Biochemist: The target is a NUDIX domain-containing protein from Streptomyces: MVDHPTKTRGCFAFVTTPRREVVLQLRDNKAGIGWPGRWSLPGGGREADETPLETVLRKLLEETGIVPTVIEEVAVTAYEEGKTPPHVFAAVWDGTESELVLGEGQALRLFPLDALPEPMPPHVRHYVEQLALRLPPRRNDPTPPTSSGFL

The starting design is a 70-residue minibinder: MRPERDRYLLIFDARGRLLSRIFVIDPDVPEDDLADIVDFFSPRRPGDYAILYDADGNEVARYPDSRRRR

Computed backbone of the complex, before any changes:
């Protein structure tokens, strides 16, 4: 094991439905956590020697119950100039709000990408809006197959 | 849920430009089903292709399947 080879950057899961909705979690409203009481993407910080992918998969499972069949690493521009952007991974999930499994935080909801809720951390809103503008991506997107959103 | 490493797909256009990297999280997805997944994430255009790699970075298949490689 190498000595802490990876810096701790935030890791987010950008999970959408074929109806162009995004999964957001209402963070706990308690002291000592970042951005309490805000709607945010599932995700978190690295534990031990996790890769960013491992972190996203662990947090996505813990917080929402979603296990994606495939997941794509996507790039975002940093919210603050000169800063390193977070790691973001995108997946399509063909489910309904009632199928979400709240494992952490106050609530899990689906929100239309063109009608995001308040309040959100401003950097998370920035990343969601940036990614929403690129759906479909430059790769000539078809309608996602239903199996790709397994849960 | 955590094999040693995930298989992954690199998606290229006809000029060899990298379009996407997609991790295959479910280890039991057959290579044939991955063709549909490639079409979803990188819809085919003439000359677009994908290469499936195992966890060690070895090429195991190409899509569309114009070769006998796996």
């Amino acid at each position: 094991m190498v000595d802490h080879p990876t810096k701790t950057r935030g890791c987010f899961a950008f999970v959408t439905t074929p109806r162009r909705e995004v999964v957001l979690q209402l963070r706990d409203n308690k002291a000592g956590i970042g951005w309490p009481g805000r709607w945010s993407l599932p995700g978190g910080g690295r534990e031990a020697d996790e890769t960013p992918l491992e972190t996203v998969l662990r947090k996505l499972l813990e917080e929402t119950g979603i296990v994606p069949t495939v997941i794509e690493e996507v790039a975002v521009t940093a919210y603050e100039e000169g800063k390193t952007p977070p790691h973001v991974f995108a997946a399509v999930w063909d489910g309904t709000e009632s199928e979400l499994v709240l494992g952490e935080g106050q609530a899990l909801r689906l929100f239309p990408l063109d009608a995001l809720p308040e309040p959100m951390p401003p950097h998370v809103r920035h990343y969601v809006e940036q990614l929403a503008l690129r759906l479909p991506p430059r790769r000539n997107d078809p309608t996602p197959p239903t199996s790709s959103g397994f849960l | 849920m955590r094999p040693e490493r995930d298989r992954y797909l690199l998606i290229f256009d006809a000029r060899g430009r990298l379009l996407s990297r997609i991790f295959v999280i479910d280890p039991d997805v057959p290579e044939d089903d991955l063709a549909d997944i490639v079409d979803f994430f990188s819809p085919r255009r003439p000359g677009d292709y994908a290469i499936l790699y195992d966890a060690d970075g070895n090429e195991v298949a190409r899509y569309p399947d114009s070769r006998r490689r796996r």

Where does it sit?

Structural biologist: Every structure and outcome here is computed, and none is measured. The binder's second strand and the following loop make backbone hydrogen bonds with target Thr69, Ile71 and Glu73. Its first helix rests against target Val70, Glu72 and Val92.

Biochemist: Round one is D6F/I22V/D39M. Should I prioritize it when choosing binders to make?

Structural biologist: Binder Asp6, in a loop, grazes target Leu53; strand residue Ile22 lies against target Val70 and Glu72; helical Asp39 has no steady partner. Yes, predicted binding rises, making this the best design so far. Val22 keeps those contacts, while Phe6 covers target Leu53 and Leu57, which probably suit a nonpolar ring better than a carboxylate.

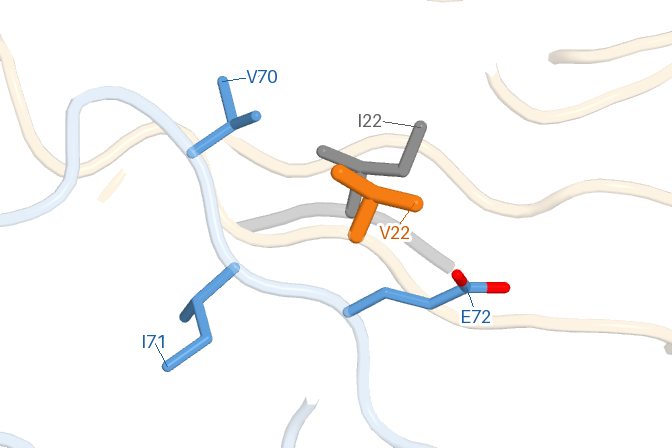
I22V beside target Val70, Ile71 and Glu72, with the old side chain gray, the new one orange and target residues blue. Dashes in these pictures mark polar contacts in a single prediction; the text follows the consensus of the predictions, so the two can differ.

Biochemist: Is adding A35G/F41L/R62E harmful or helpful?

Structural biologist: In the binder's helix, Phe41 touches target Val70, Glu72 and Phe150. Ala35 and fourth-strand Arg62 have no lasting contacts. The set is predicted to help, and is kept. Leu41 settles against target Val70 and Val92, perhaps fitting this hydrophobic patch better than a rigid ring, though its effect isn't isolated.

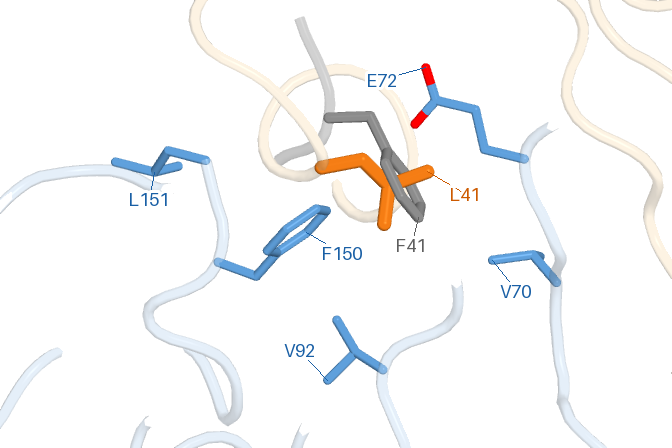
F41L with target Val70, Glu72, Val92 and Phe150.

Biochemist: Would R21L/S42L/P43V count as affinity maturation?

Structural biologist: The binder's strand residue Arg21 holds target Glu73 by backbone pairing and a salt bridge. In a binder loop, Ser42 hydrogen-bonds to target Glu72 and Pro43 touches target Arg134. No, predicted affinity erodes, so we drop it. The binder shifts and those interactions fade, plausibly because nonpolar side chains serve this acidic stretch poorly.

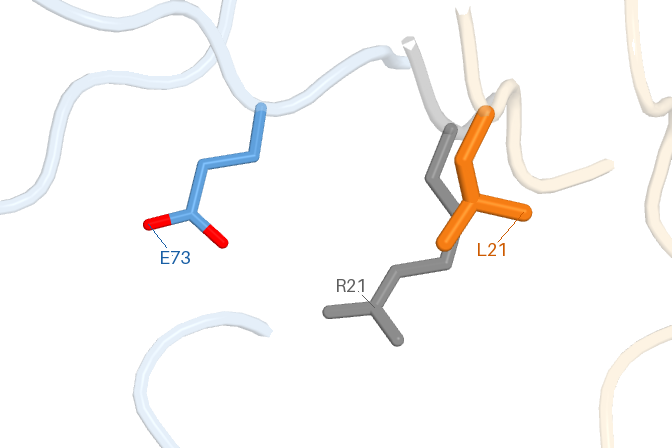
R21L with target Glu73.

Biochemist: Could you check whether V22F/F23Y/I37L gives the target a stronger partner?

Structural biologist: Binder Val22 touches target Val70 and Glu72, and helical Ile37 shares Val70. Binder Phe23 meets target Leu53 and pairs with Ile71's backbone. No, a weaker one is predicted. Tyr23 adds target Phe89, but the binder moves, and its residues 22 and 41 both lose Val70. The bulkier Phe22 may be prying that cluster apart.

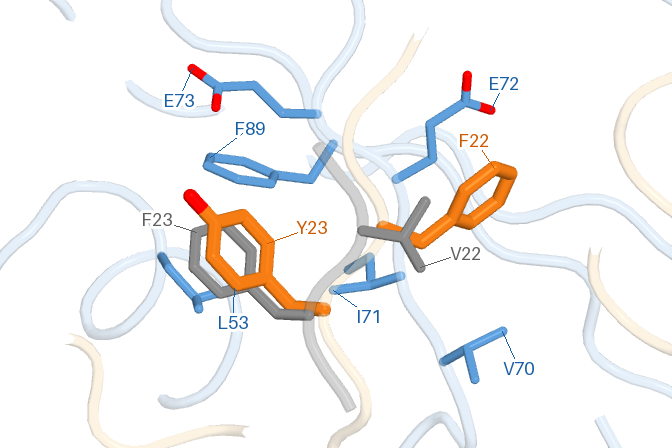
F23Y and V22F with target Leu53, Val70, Ile71, Glu72 and Phe89.

Biochemist: Does V22L/F40Y/S42G/P43R damage the interface?

Structural biologist: Binder Val22, Ser42 and Pro43 have the partners just described, while helical Phe40 now has no steady one. Yes, predicted binding suffers. Tyr40 reaches target Arg139, Pro144 and Leu151, and Arg43 forms a salt bridge with target Glu72. These gains may not repay losing the serine's hydrogen bond and some strand contacts.

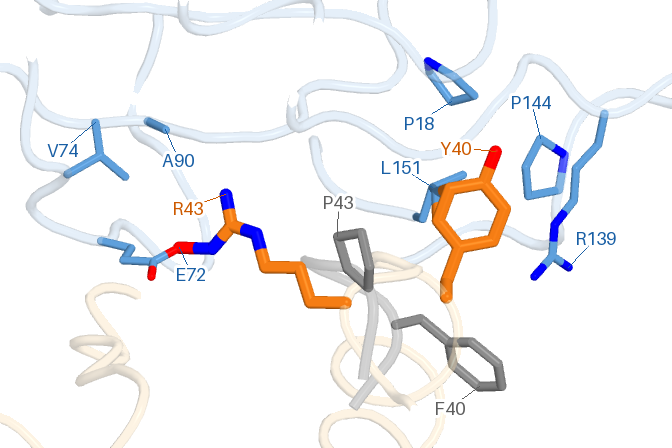
F40Y and P43R with target Glu72, Arg139, Pro144 and Leu151.

Biochemist: Should S20Y/F40I/P43W be a priority?

Structural biologist: Binder Ser20, on the strand, hydrogen-bonds to target Glu72; Phe40 is unengaged, and Pro43 meets target Arg134. No, predicted binding falls sharply. Tyr20 only brushes Glu72, the other newcomers find no steady partner, and the links to target Glu73 vanish. Tyrosine's hydroxyl probably sits too far out to replace serine's.

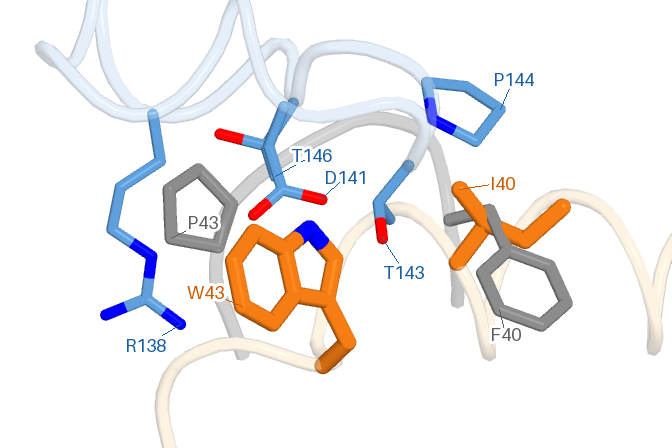
P43W and F40I near target Arg138, Asp141 and Pro144, with the old binder overlaid on the new pose.

Biochemist: Does R21P/F23Y/F40W/S42E help or harm?

Structural biologist: Binder Arg21, Phe23 and Ser42 bond to target Glu73, Ile71 and Glu72 respectively, with Phe40 still unengaged. It is predicted to be very harmful. No reliable binding arrangement emerges, so I can only infer causes: proline lacks the backbone NH used in strand pairing, and Glu42 could repel target Glu72.

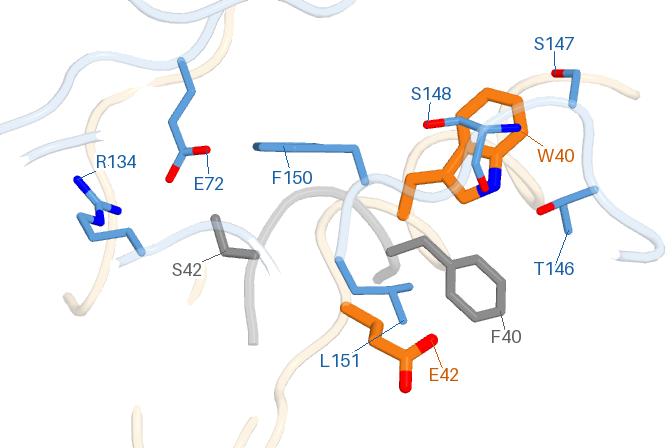
F40W and S42E placed on the earlier design's pose, near target Glu72, Arg134 and Phe150.

Biochemist: Would L34F/F40I/S42Y mature affinity?

Structural biologist: The binder's helical Leu34 skims target Val70, Phe40 lacks a partner, and Ser42 bonds to target Glu72. No, computed affinity declines. Phe34 and Ile40 make no steady contact, while Tyr42 retains the hydrogen bond, so the contacts don't readily explain the decline.

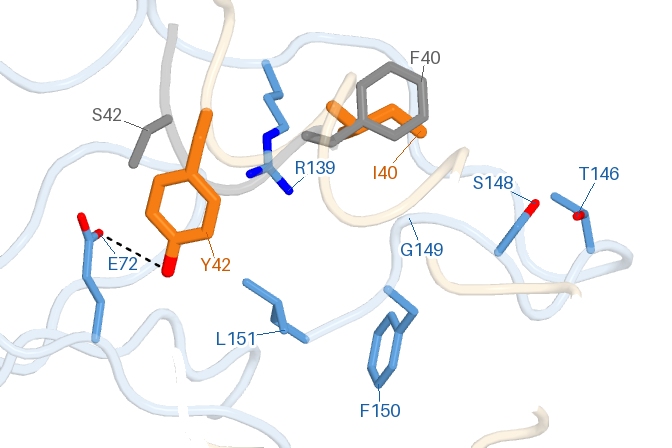
S42Y and F40I with target Glu72, Arg139 and Phe150.

Biochemist: Does V22I/F23H/F40Y make a stronger partner than the best design so far?

Structural biologist: That is still round two's, with binder Val22 on target Val70 and Glu72, Phe23 on target Leu53 and Ile71, and Phe40 unengaged. No, the predicted partner is weaker. Tyr40 finds target Pro18 and Val92, but the binder shifts, separating Arg21 from target Glu73 and Leu41 from target Val70. The more polar histidine may suit Leu53 less well.

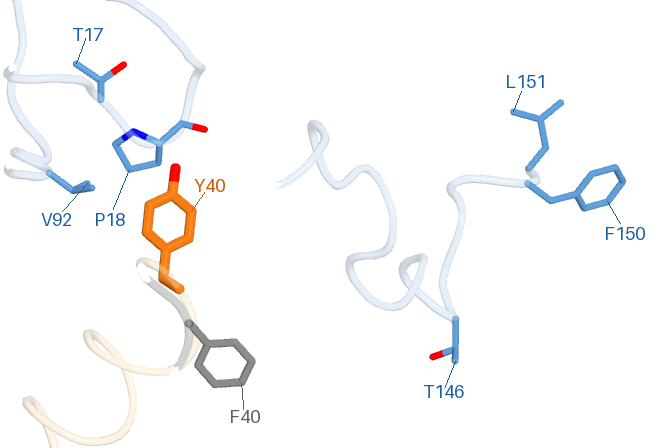
F40Y with target Thr17, Pro18 and Val92.

Biochemist: Can you tell me whether S20T/F40Y/D65K damages the interface?

Structural biologist: Binder Ser20 bonds to target Glu72; neither Phe40 nor loop residue Asp65 has a regular partner. No, binding is expected to benefit, and we carry this forward. Thr20 keeps the bond, Tyr40 again meets target Pro18 and Val92, and a shift brings binder Ile37 to target Thr69 and Leu41 to target Ala90. Better helix packing may outweigh losing the links to target Glu73. Tyr40 also appeared in losing sets, so its company seems to matter.

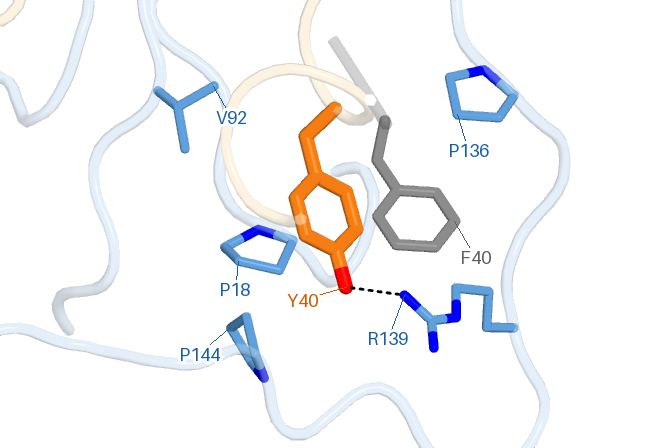
F40Y near target Pro18, Val92 and Pro136, with the old binder overlaid on the new pose.

Biochemist: Should I prioritize T20N/V24A/D33V/Y40I?

Structural biologist: Binder Thr20 and Tyr40 sit as just described, loop residue Val24 grazes target Thr69 and Val70, and helical Asp33 has no partner. No, predicted binding drops steeply. Asn20 still bonds to target Glu72, but Ile40 makes no steady contact and Leu41 leaves target Val70 and Ala90. The helix has probably lost its seating.

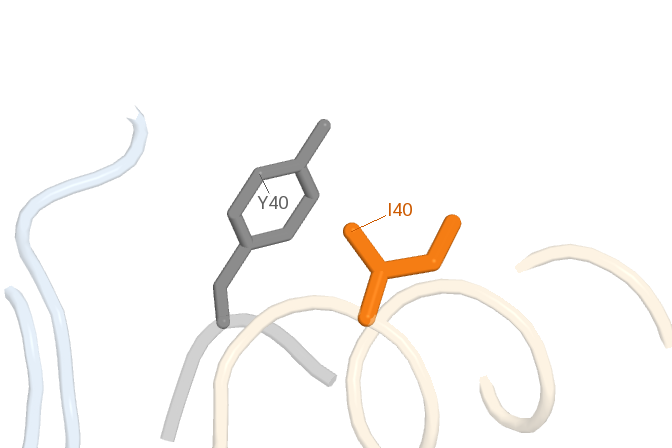
Y40I, with the old binder overlaid on the new pose and no target residue near enough to draw.

Biochemist: Is I25P/M39D/Y63F/S66P harmful or helpful?

Structural biologist: The binder's loop residue Ile25 touches target Leu57, Pro68 and Ile71 and pairs with Thr69's backbone. Met39 skims target Pro136, while binder Tyr63 and Ser66 lack steady contacts. Helpful, by prediction, and it becomes the best design so far. Pro25 rests on target Pro68, Val70 and Ile71. The backbone bonds to Thr69 go, but the binder shifts, placing its Met1 on target Leu57 and Val67 and its Pro3 on target Leu53. That added nonpolar packing may more than compensate.

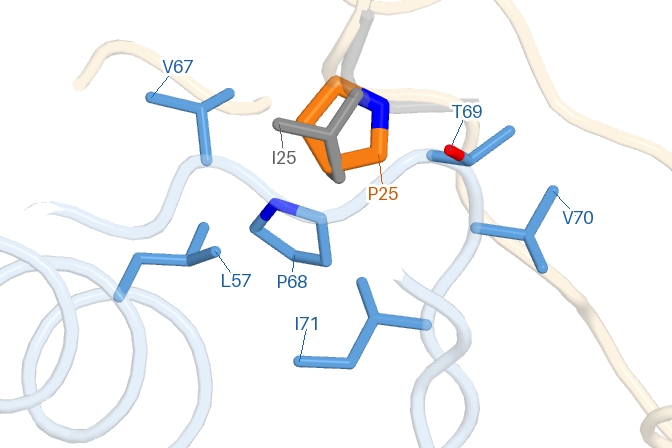
I25P with target Leu57 and Val67 through Ile71.

Biochemist: Would P3F/L34M/D36Q be affinity-maturing?

Structural biologist: Binder Pro3 lies against target Leu53 and Glu54, Leu34 grazes target Val70, and helical Asp36 touches target Ser148. No, predicted affinity erodes badly. Gln36 reaches target Leu151, but Phe3 and Met34 find no steady hold, and binder Met1 loses its partners. Proline's rigidity may have kept the N-terminus in place.

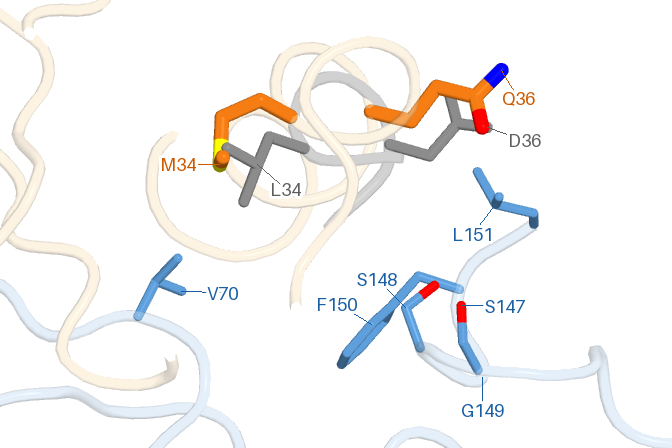
D36Q and L34M with target Val70, Ser148 and Leu151.

Biochemist: Could F6Y/R21K/P43Y give the target a stronger partner?

Structural biologist: Binder Phe6 touches target Leu57, Arg21 now only brushes target Ile71 and Glu72, and Pro43 meets target Pro136. No, a much weaker one is expected. Tyr6 adds target Leu53 and Tyr43 adds target Arg139, but the binder shifts, its Met1 detaches and its Pro3 leaves Leu53. That N-terminal packing seems worth more than the gains.

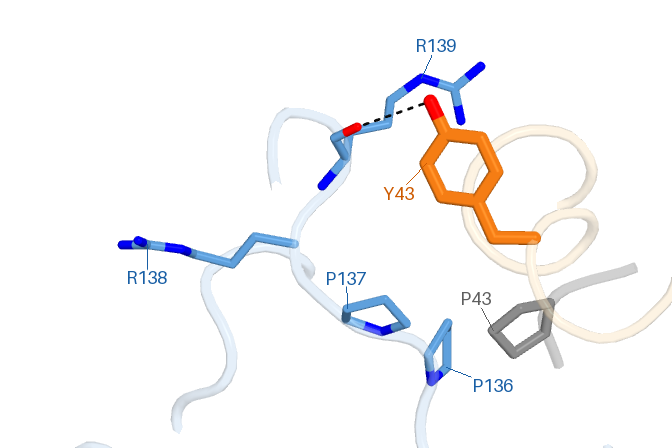
P43Y near target Pro136 through Arg139, with the old binder overlaid on the new pose.

Biochemist: Would T20K/D33Y/Y40W damage the interface?

Structural biologist: Binder Thr20 bonds to target Glu72 and Asp33 is unengaged. Tyr40 now hydrogen-bonds to the target's Thr17 backbone and nestles against its Val92, Leu135 and Pro136. Yes, modelled binding suffers. Yet Lys20 forms a salt bridge with Glu72, Tyr33 bonds to target Asp94, and Trp40 bonds to target Thr16. The contacts offer no clear explanation, though the original hydrogen bonds may fit better.

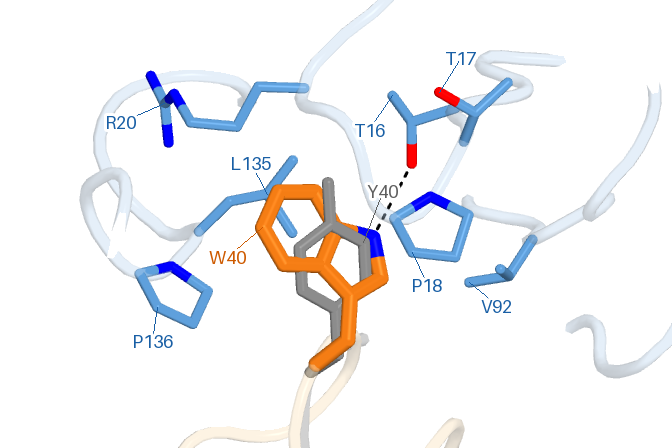
Y40W with target Thr16, Thr17, Val92, Leu135 and Pro136.

Biochemist: Should T20L/L41F/E62R/P66R be high on my list?

Structural biologist: Binder Thr20 holds target Glu72, and Leu41 sits among target Val70, Ile71, Ala90, Ala91 and Val92. Binder Glu62 and Pro66 lack partners. No, predicted binding falls a long way. Phe41 loses Val70 and Ile71, and neither Leu20 nor binder Ser42 hydrogen-bonds to Glu72. Surrounding that carboxylate with nonpolar groups is probably costly.

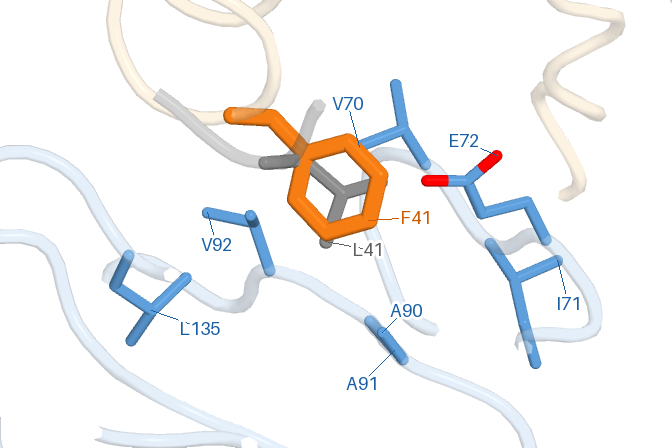
L41F with target Val70 through Glu72 and Ala90 through Val92.

Biochemist: Does T20F/P25M/Y40W help or harm the complex?

Structural biologist: Binder Thr20 and Tyr40 bond to target Glu72 and Thr17, while Pro25 covers target Pro68, Val70 and Ile71. The predicted harm is large. Met25 restores backbone pairing with target Thr69, but Phe20 cannot bond to Glu72, Trp40 switches to target Thr16, and binder Met1 and Pro3 lose packing. The recovered pairing apparently cannot cover those losses.

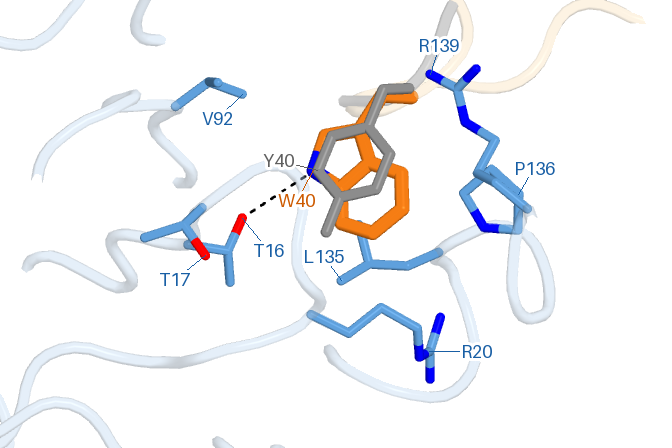
Y40W with target Thr16, Arg20, Val92, Leu135 and Pro136.

Biochemist: Is M1F/F23K/L34H an affinity-maturing change?

Structural biologist: Binder Met1 touches target Leu57 and Val67, Phe23 engages target Leu53 and Ile71, and Leu34 skims target Val70. No, predicted affinity erodes severely, and the binder cannot be placed with confidence. A charged lysine beside Leu53 is one plausible cause.

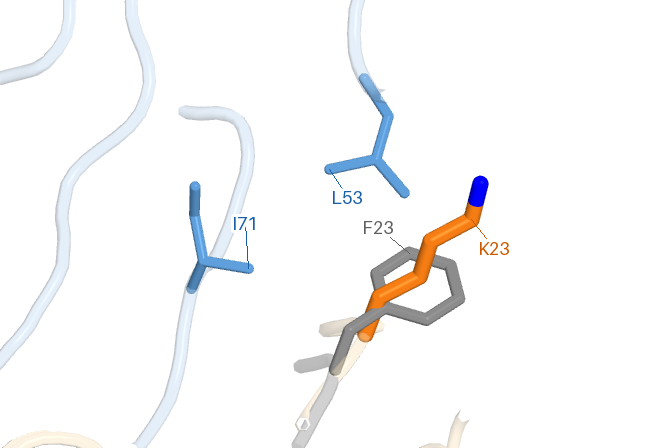
F23K placed on the earlier design's pose, beside target Leu53 and Ile71.

Biochemist: Does V22D/F23V/D33S/S42E damage the interface?

Structural biologist: Binder Val22 and Ser42 both contact target Glu72, Phe23 covers target Leu53, and Asp33 has no partner. Yes, binding is expected to suffer greatly. There is no trustworthy complex to inspect, but new acids near Glu72 could repel it, and valine may be too short to reach Leu53.

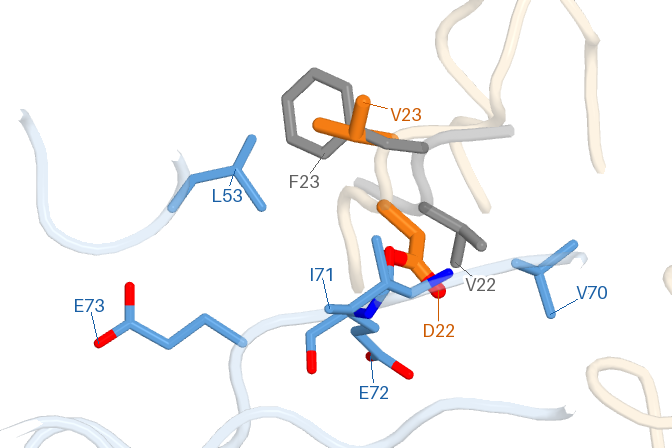
V22D and F23V placed on the earlier design's pose, beside target Leu53 and Val70 through Glu73.

Biochemist: Which design comes out best overall?

Structural biologist: Round twelve's, predicted to bind far better than the start, with a confidently modelled interface: MRPERFRYLLIFDARGRLLTRVFVPDPDVPEDDLGDIVDYLSPRRPGDYAILYDADGNEVAEFPKPRRRR

It carries D6F/S20T/I22V/I25P/A35G/F40Y/F41L/R62E/Y63F/D65K/S66P, with position 39 back to aspartate.

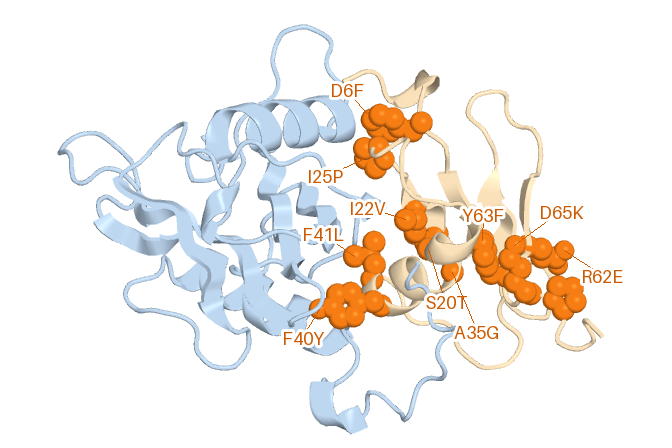
The final complex, with the target pale blue, the binder pale orange and side chains that differ from the start as orange spheres.

Biochemist: So what does this target want from a binder?

Structural biologist: The mutations came in groups, so individual preferences are inferences. The predictions favor a binder strand paired with target Ile71, with compact Val22 against target Val70 and nonpolar Phe23 against target Leu53. They favor small hydroxyl side chains, binder Thr20 and Ser42, around target Glu72.

On the binder's helix, Ile37 and Leu41 suit the hydrophobic patch around target Val70 and Val92, while Tyr40 offers both a ring for packing and a hydroxyl for the target's Thr17 backbone. Binder Met1, Pro3, Phe6 and Pro25 cover the nonpolar surface around target Leu53, Leu57, Val67 and Pro68.

The predictions argue against acids near target Glu72, bulky replacements at binder positions 20, 22 and 41, polar ones at 23, and new contacts bought at the cost of the binder's N-terminal packing.